# Reading a minibinder's interface with a DUF386 protein

The starting design was a 66-residue, three-helix minibinder lying across strands and loops of a bacterial DUF386 domain-containing protein. All structures and binding outcomes here were computed, and none was measured.

Target: MAIFGNIEILKKQIKDTRFSTAFEYLTKVLNEKSEEYKRLKSYNLNAFEKIVLDKNNFALEQTYFSKDREKCFFEAHIKNIDVQFILEGEEIIEVDNIKNLNVYFKYNENMDLIKYGDSNFSSSIKLKKGDIAIFFPDDAHMPCIKINEPIKVIKTVVKVKV

Starting binder: QKKKMSKEELRKKMKKIVEKMEKKGGGKGKKMDEEQEELQEEFNELVEIAAEQGFEELLLEFFRRF

Folding the sequences together gives this model.
Amino acid sequence: MAIFGNIEILKKQIKDTRFSTAFEYLTKVLNEKSEEYKRLKSYNLNAFEKIVLDKNNFALEQTYFSKDREKCFFEAHIKNIDVQFILEGEEIIEVDNIKNLNVYFKYNENMDLIKYGDSNFSSSIKLKKGDIAIFFPDDAHMPCIKINEPIKVIKTVVKVKV
Amino acid sequence: QKKKMSKEELRKKMKKIVEKMEKKGGGKGKKMDEEQEELQEEFNELVEIAAEQGFEELLLEFFRRF
């Protein structure tokens, strides 16, 4: 079941040690003096970079403009848990259980990706700077949705091995 | 055992397939039909070719689409 909130609060509440590397990395991302913060702030728009953290964790550091919902899609992952963190900007992520959705892109093992068609009854979560969202394999999610106008988002997504 | 293709040839073919799949499969409540199954199979073959040739960066392009 999806979890979301402010990183400082969730770091204290989540005891599952699978997230230890993710939280250590995100703590550095928040530190304006770190190499990680400086790297994320330095990306040009439309950056998408893989950063290996350890054998069970990697990050997808990215920049983009949030966009119209009609250009977004529901996805899920089987091998990894998503820890999505907003460093700059804001967006909506819609969430639904994979049992409620129809597959239109079957699981591809190399990409660790399933895509789902649209939902009739999803939940919407608004995320801003300092917020995280955690999506488990049953949590289909549709990120990148603009709240009002398209704005620049600096995001990192930690892929945590199940 | 698998045929080899250039990175640019793979990118071009994979992009066309994804565009076709999104036009057919993005609608509310739609289920996969035989044509979508065939497109998915073709796409998966190209992913395998890219993976065997070490084109990880190309595969990452298809995690994120606009």
């Amino acid at each position: 079941m999806a979890i979301f909130g402010n990183i400082e609060i969730l770091k204290k509440q989540i005891k599952d040690t699978r997230f230890s590397t993710a939280f250590e990395y995100l703590t550095k991302v928040l530190n304006e003096k770190s190499e990680e913060y400086k790297r994320l702030k330095s990306y040009n728009l439309n950056a998408f970079e893989k950063i290996v953290l350890d054998k069970n964790n990697f990050a997808l550091e990215q920049t983009y403009f949030s966009k119209d919902r009609e250009k977004c899609f529901f996805e899920a992952h089987i091998k990894n848990i998503d820890v999505q963190f907003i460093l700059e900007g804001e967006e909506i992520i819609e969430v639904d259980n994979i049992k409620n959705l129809n597959v239109y892109f079957k699981y591809n093992e190399n990409m660790d990706l399933i895509k789902y068609g649209d939902s009739n009854f999803s939940s919407s979560i608004k995320l801003k700077k300092g917020d995280i969202a955690i999506f488990f394999p049953d949590d289909a999610h549709m990120p990148c949705i603009k709240i009002n106008e398209p704005i620049k988002v600096i995001k990192t997504v930690v892929k945590v091995k199940v | 055992q698998k045929k080899k293709m250039s990175k640019e040839e793979l990118r071009k073919k994979m992009k066309k397939i994804v565009e076709k799949m999104e036009k057919k499969g993005g609608g509310k409540g739609k289920k996969m039909d035989e044509e979508q199954e065939e497109l998915q199979e073709e796409f998966n073959e190209l992913v395998e070719i890219a993976a065997e040739q070490g084109f990880e960066e190309l595969l990452l392009e298809f995690f994120r689409r606009f």

Binder M21, M32, Q40 and F43 gathered around the target's V103–K106 loop segment, while binder L60, F63 and R64 covered the target's strand residue F48. Binder E22, E37 and E56 formed salt bridges with target K115, K106 and K50, respectively.

Each step modified the template, meaning the best design so far. Replacements always refer to the binder.

## Step 1: K30G

K30G was predicted to boost binding and was carried forward. The lysine had only grazed target N102, and glycine stayed similarly peripheral. Nearby, binder K28 left target D118 to hydrogen-bond with the backbone of target C72, so glycine's flexibility may have let the loop settle differently.

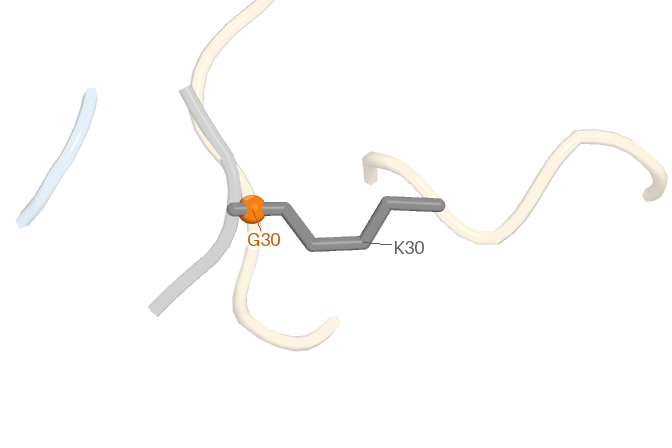
K30G, with no target residue near enough to draw; close-ups show old side chains in gray, new ones in orange and target residues in blue. Only one of the repeated predictions is pictured each time, with dashes for its possible hydrogen bonds; the text goes by what most predictions agree on, which may be fewer bonds.

## Step 2: G26N/K31L

G26N/K31L left computed binding about level, so the template stayed. The asparagine reached target F73, and leucine rested on target N102 as lysine had. Lost contacts, including binder E37's salt bridge, may have offset the gains.

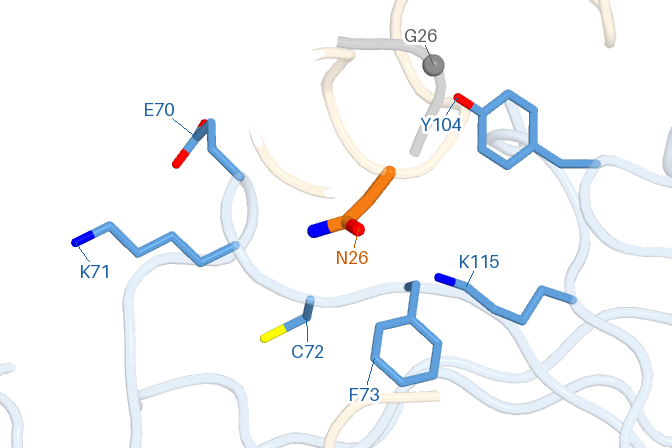
G26N near target F73 and Y104, with the old binder overlaid on the new pose.

## Step 3: Q40Y

With Q40Y, computed binding fell sharply. Tyrosine kept glutamine's contacts with target F105 and K106 and added a hydrogen bond to the target's Y107 backbone. However, binder K31, M32 and F43 lost packing along that loop, suggesting that the bulky ring disturbed its neighbors.

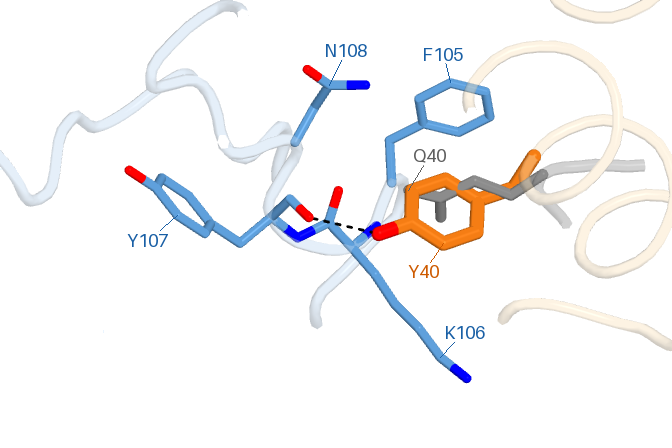
Q40Y beside target F105, K106 and Y107.

## Step 4: F62M/F63A

F62M/F63A outperformed the template in silico and replaced it. Position 62 remained marginal, while alanine gave up packing against target F48, L60, H77 and L113, keeping only M111. Binder R64 regained a hydrogen bond to the target's N46 backbone, but the contacts did not readily explain the improvement.

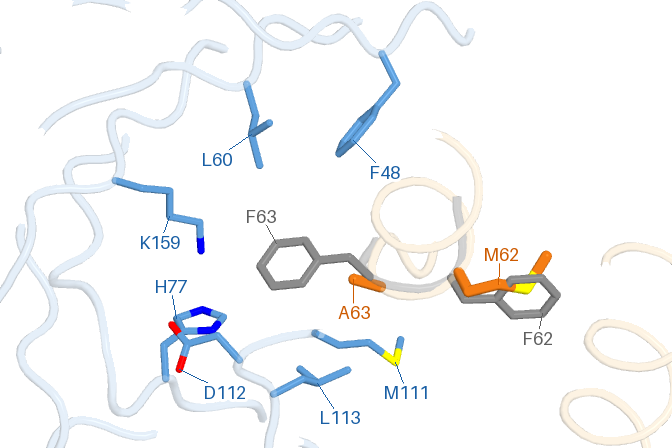
F62M/F63A with target F48, H77, M111 and L113.

## Step 5: M21R/Q36I/E37S

The calculation strongly disfavored M21R/Q36I/E37S. Arginine traded methionine's packing on target F105 for contacts with Y104, isoleucine found no lasting partner, and serine lost the salt bridge to target K106. Losing either the hydrophobic contact or the charge pair could have been responsible.

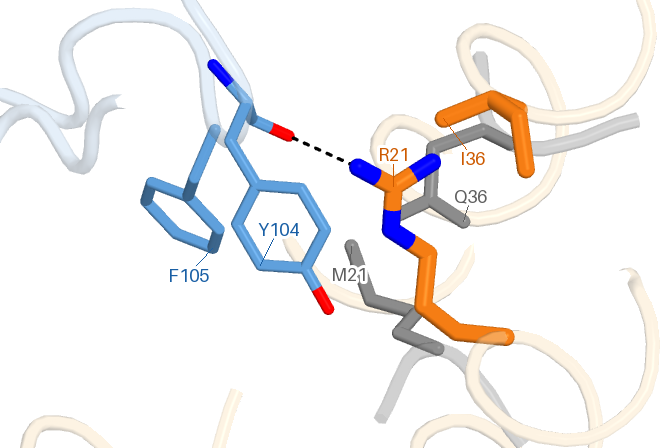
M21R and Q36I near target Y104 and F105.

## Step 6: K28R/Q36M/R65S

K28R/Q36M/R65S was predicted to bind about as tightly as the template and was not kept. Arginine gained backbone hydrogen bonds and a salt bridge to target D118, methionine only brushed target Y104, and serine lost the contact with target F73. A richer loop network brought no net benefit in this combination.

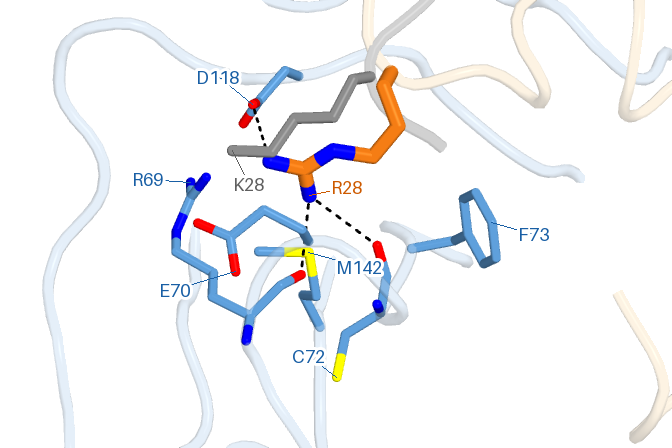
K28R among target R69, E70, C72 and D118.

## Step 7: G29N

G29N made little difference in silico, and the template stood. Glycine had skimmed target G117 and D118, and asparagine held no consistent contact, so there was apparently little to lose.

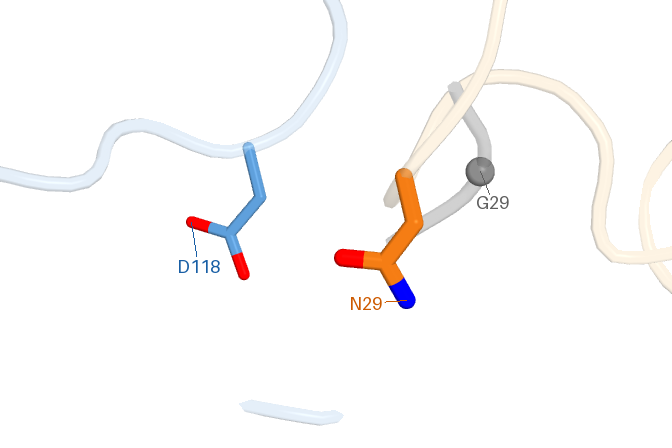
G29N near target D118.

## Step 8: Q40N/N44D

Q40N/N44D was predicted to bind far more weakly. The hydrogen bonds to target N108 and the K106 backbone survived, but the shorter amide at position 40 no longer packed against K106. Reduced reach or the new negative charge at position 44 could have caused the drop.

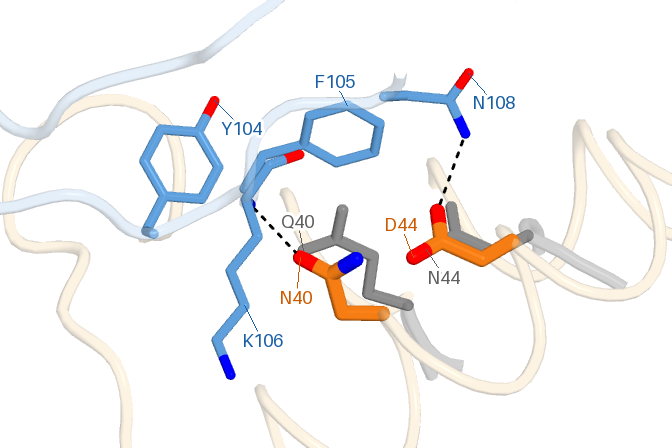
Q40N/N44D facing target F105, K106 and N108.

## Step 9: Q40R/M62F/R64K

Q40R/M62F/R64K underperformed badly in silico. In the template, binder Q40 had engaged target F105 and K106, and binder R64 had engaged target N46 and F48. The variant could not be placed reliably on the target, leaving no trustworthy new contacts to interpret.

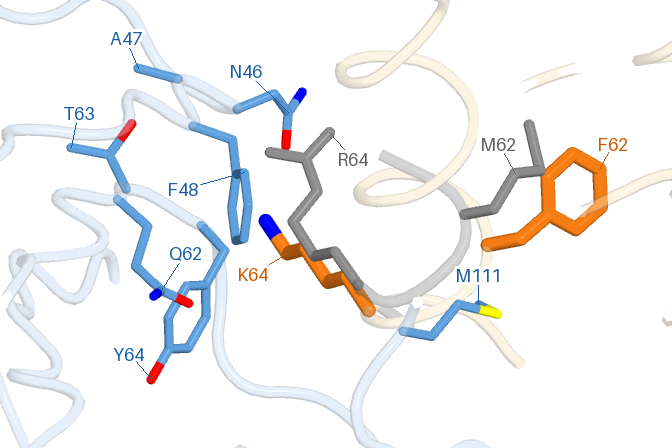
R64K and M62F with target N46, F48 and M111.

## Step 10: Q40R/E48S/R65M

Computed binding went down steeply with Q40R/E48S/R65M. Arginine still lay against target F105, but its hydrogen bond went to the backbone of Y104 instead of K106. Serine lost a hydrogen bond to target N110, and methionine lost touch with target F73. Every variant lacking binder Q40 had now fared poorly, suggesting that glutamine's length and amide suited this site.

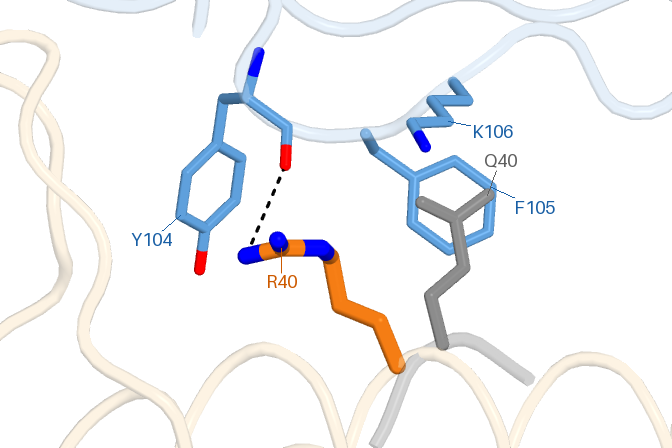
Q40R against target Y104, F105 and K106.

## Step 11: E37D

The calculation was indifferent to E37D, and glutamate stayed. Aspartate preserved the salt bridge to target K106, which suggested that charge mattered more here than side-chain length.

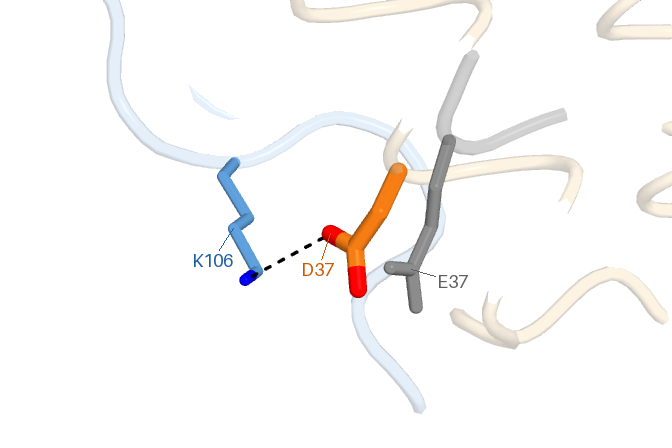
E37D beside target K106.

## Step 12: E57D

After E57D, predicted binding was essentially unchanged, and the template was retained. Neither acid made a persistent target contact from this position in helix 3.

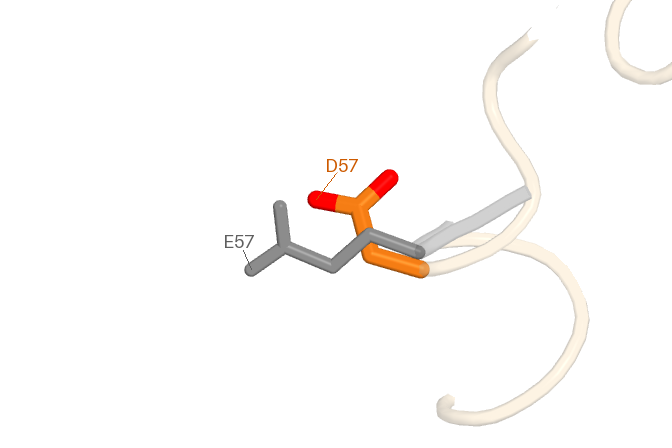
E57D, with no target residue within drawing range.

## Step 13: V18D/L59I/R65T

V18D/L59I/R65T was predicted to bind more tightly and became the template. Where valine had lacked a partner, aspartate formed a salt bridge with target K115. Isoleucine settled against target N110, and threonine contacted target E75 and P143 instead of F73.

Elsewhere, binder M21 and E22 gained packing on target Y104, and binder G26 paired backbone to backbone with target D118. The new charge pair was a plausible contributor, though no replacement was tested alone.

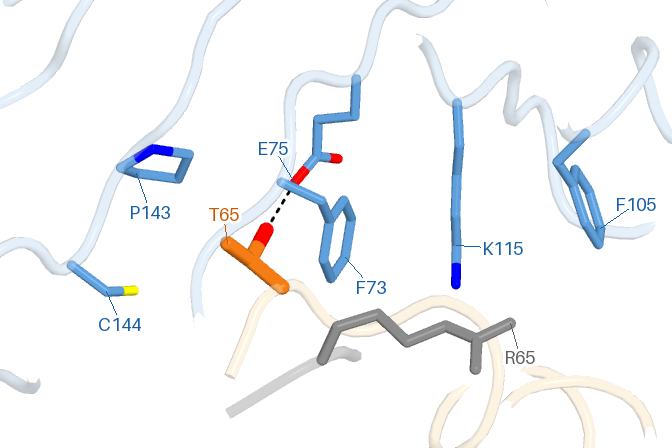
R65T near target F73, E75 and P143.

## Step 14: G25A/E37M

G25A/E37M was predicted to diminish binding greatly. Alanine leaned on target Y104, while binder M21 and E22 lost that ring and binder G26 lost its backbone bond. Methionine could not maintain the salt bridge to target K106. Crowding at the end of helix 1, the missing charge, or both may have hurt.

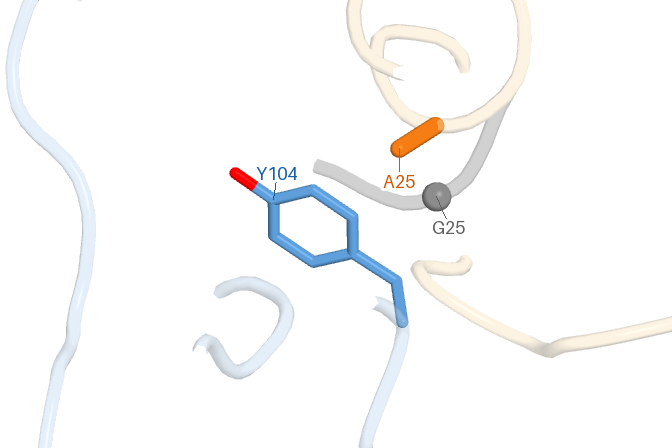
G25A next to target Y104.

## Step 15: K15E/D18V/F43Y

The calculation disfavored K15E/D18V/F43Y. Position 15 remained off the interface, and tyrosine kept phenylalanine's packing on target F105 and M111. Restoring valine removed the salt bridge to target K115, and the Y104 and D118 contacts gained in step 13 also disappeared. This supported a role for binder D18 without isolating it.

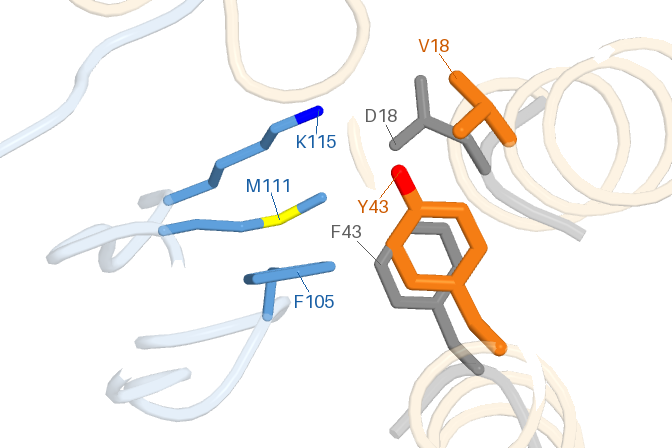
F43Y and D18V with target F105, M111 and K115.

## Step 16: K28R/F66H

K28R/F66H lowered computed binding. Arginine sat more loosely against target D118 than lysine had. Histidine exchanged phenylalanine's packing on target N46, F48, Q62 and Y64 for contacts with P143 and C144 and for hydrogen bonds, mostly through its own backbone. Since polar groups must shed water to pair up, those bonds may not have repaid the lost aromatic packing.

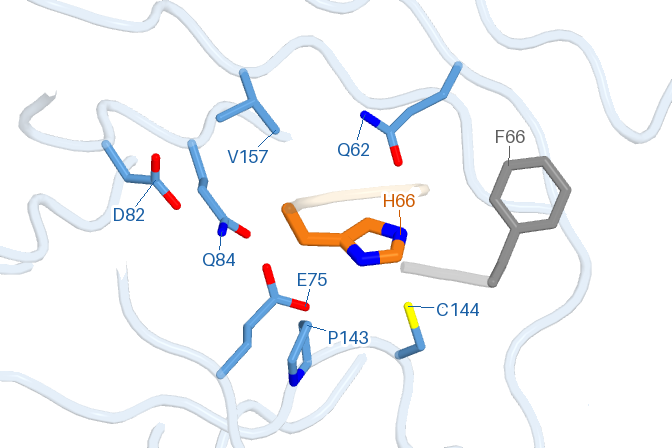
F66H near target Q62, E75, Q84 and P143, with the old binder overlaid on the new pose.

## Step 17: G27K/A51G

G27K/A51G underperformed the template in silico. Lysine kept the backbone bond to target D118 and reached E70, C72, F73 and Y104, but binder G26 and K28 lost their hold on D118. Glycine at position 51 removed a faint contact with target N110 and may also have destabilized helix 2.

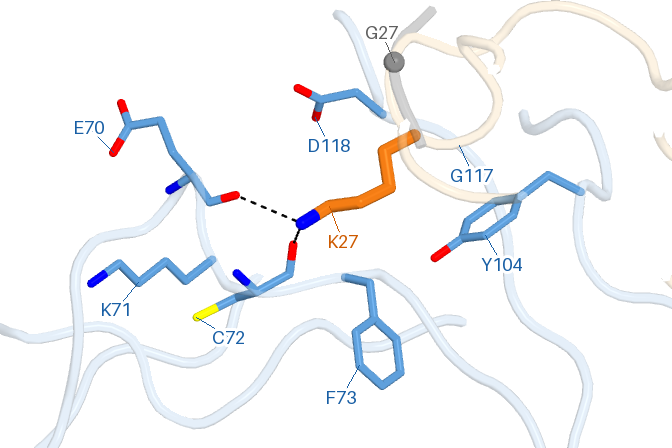
G27K among target E70, C72, F73, Y104 and D118.

## The final design and what this target wants

The best design came from step 13 and carried V18D/K30G/L59I/F62M/F63A/R65T. It was predicted to bind far more tightly than the start, with a confidently modelled interface.

Final binder: QKKKMSKEELRKKMKKIDEKMEKKGGGKGGKMDEEQEELQEEFNELVEIAAEQGFEELILEMARTF

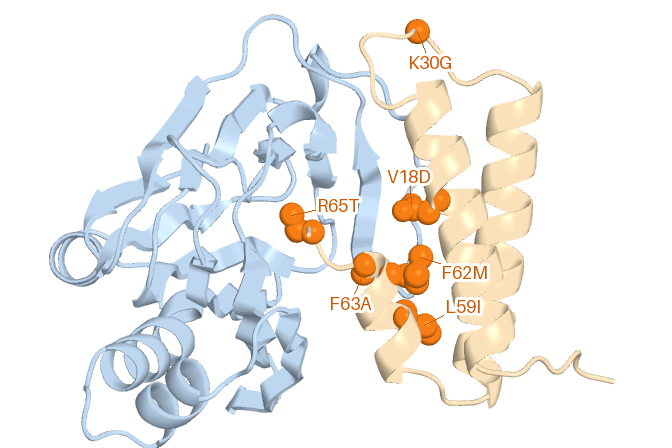
The final complex, with the target pale blue, the binder pale orange and side chains differing from the start as orange spheres.

The predictions favored a close fit around the target's V103–M111 loop. On the binder, that meant hydrophobic side chains at 21, 32 and 43, glutamine at 40 to bond with the target's K106 backbone, and asparagine at 44 facing target N108. They also favored acids opposite the target's lysines: glutamate or aspartate at 37 for K106, and probably aspartate at 18 for K115.

Beyond that, the favored designs presented the backbone of a glycine-rich loop to target D118 and a phenylalanine at binder position 66 to target F48 and Y64. Binder position 63 needed no large ring.

The predictions argued against replacing binder Q40 and, on the evidence of combined replacements only, against neutralizing binder D18 or E37, enlarging G25 or G27, or making F66 polar. Extra hydrogen bonds were a poor guide to computed binding when existing packing was lost along the way.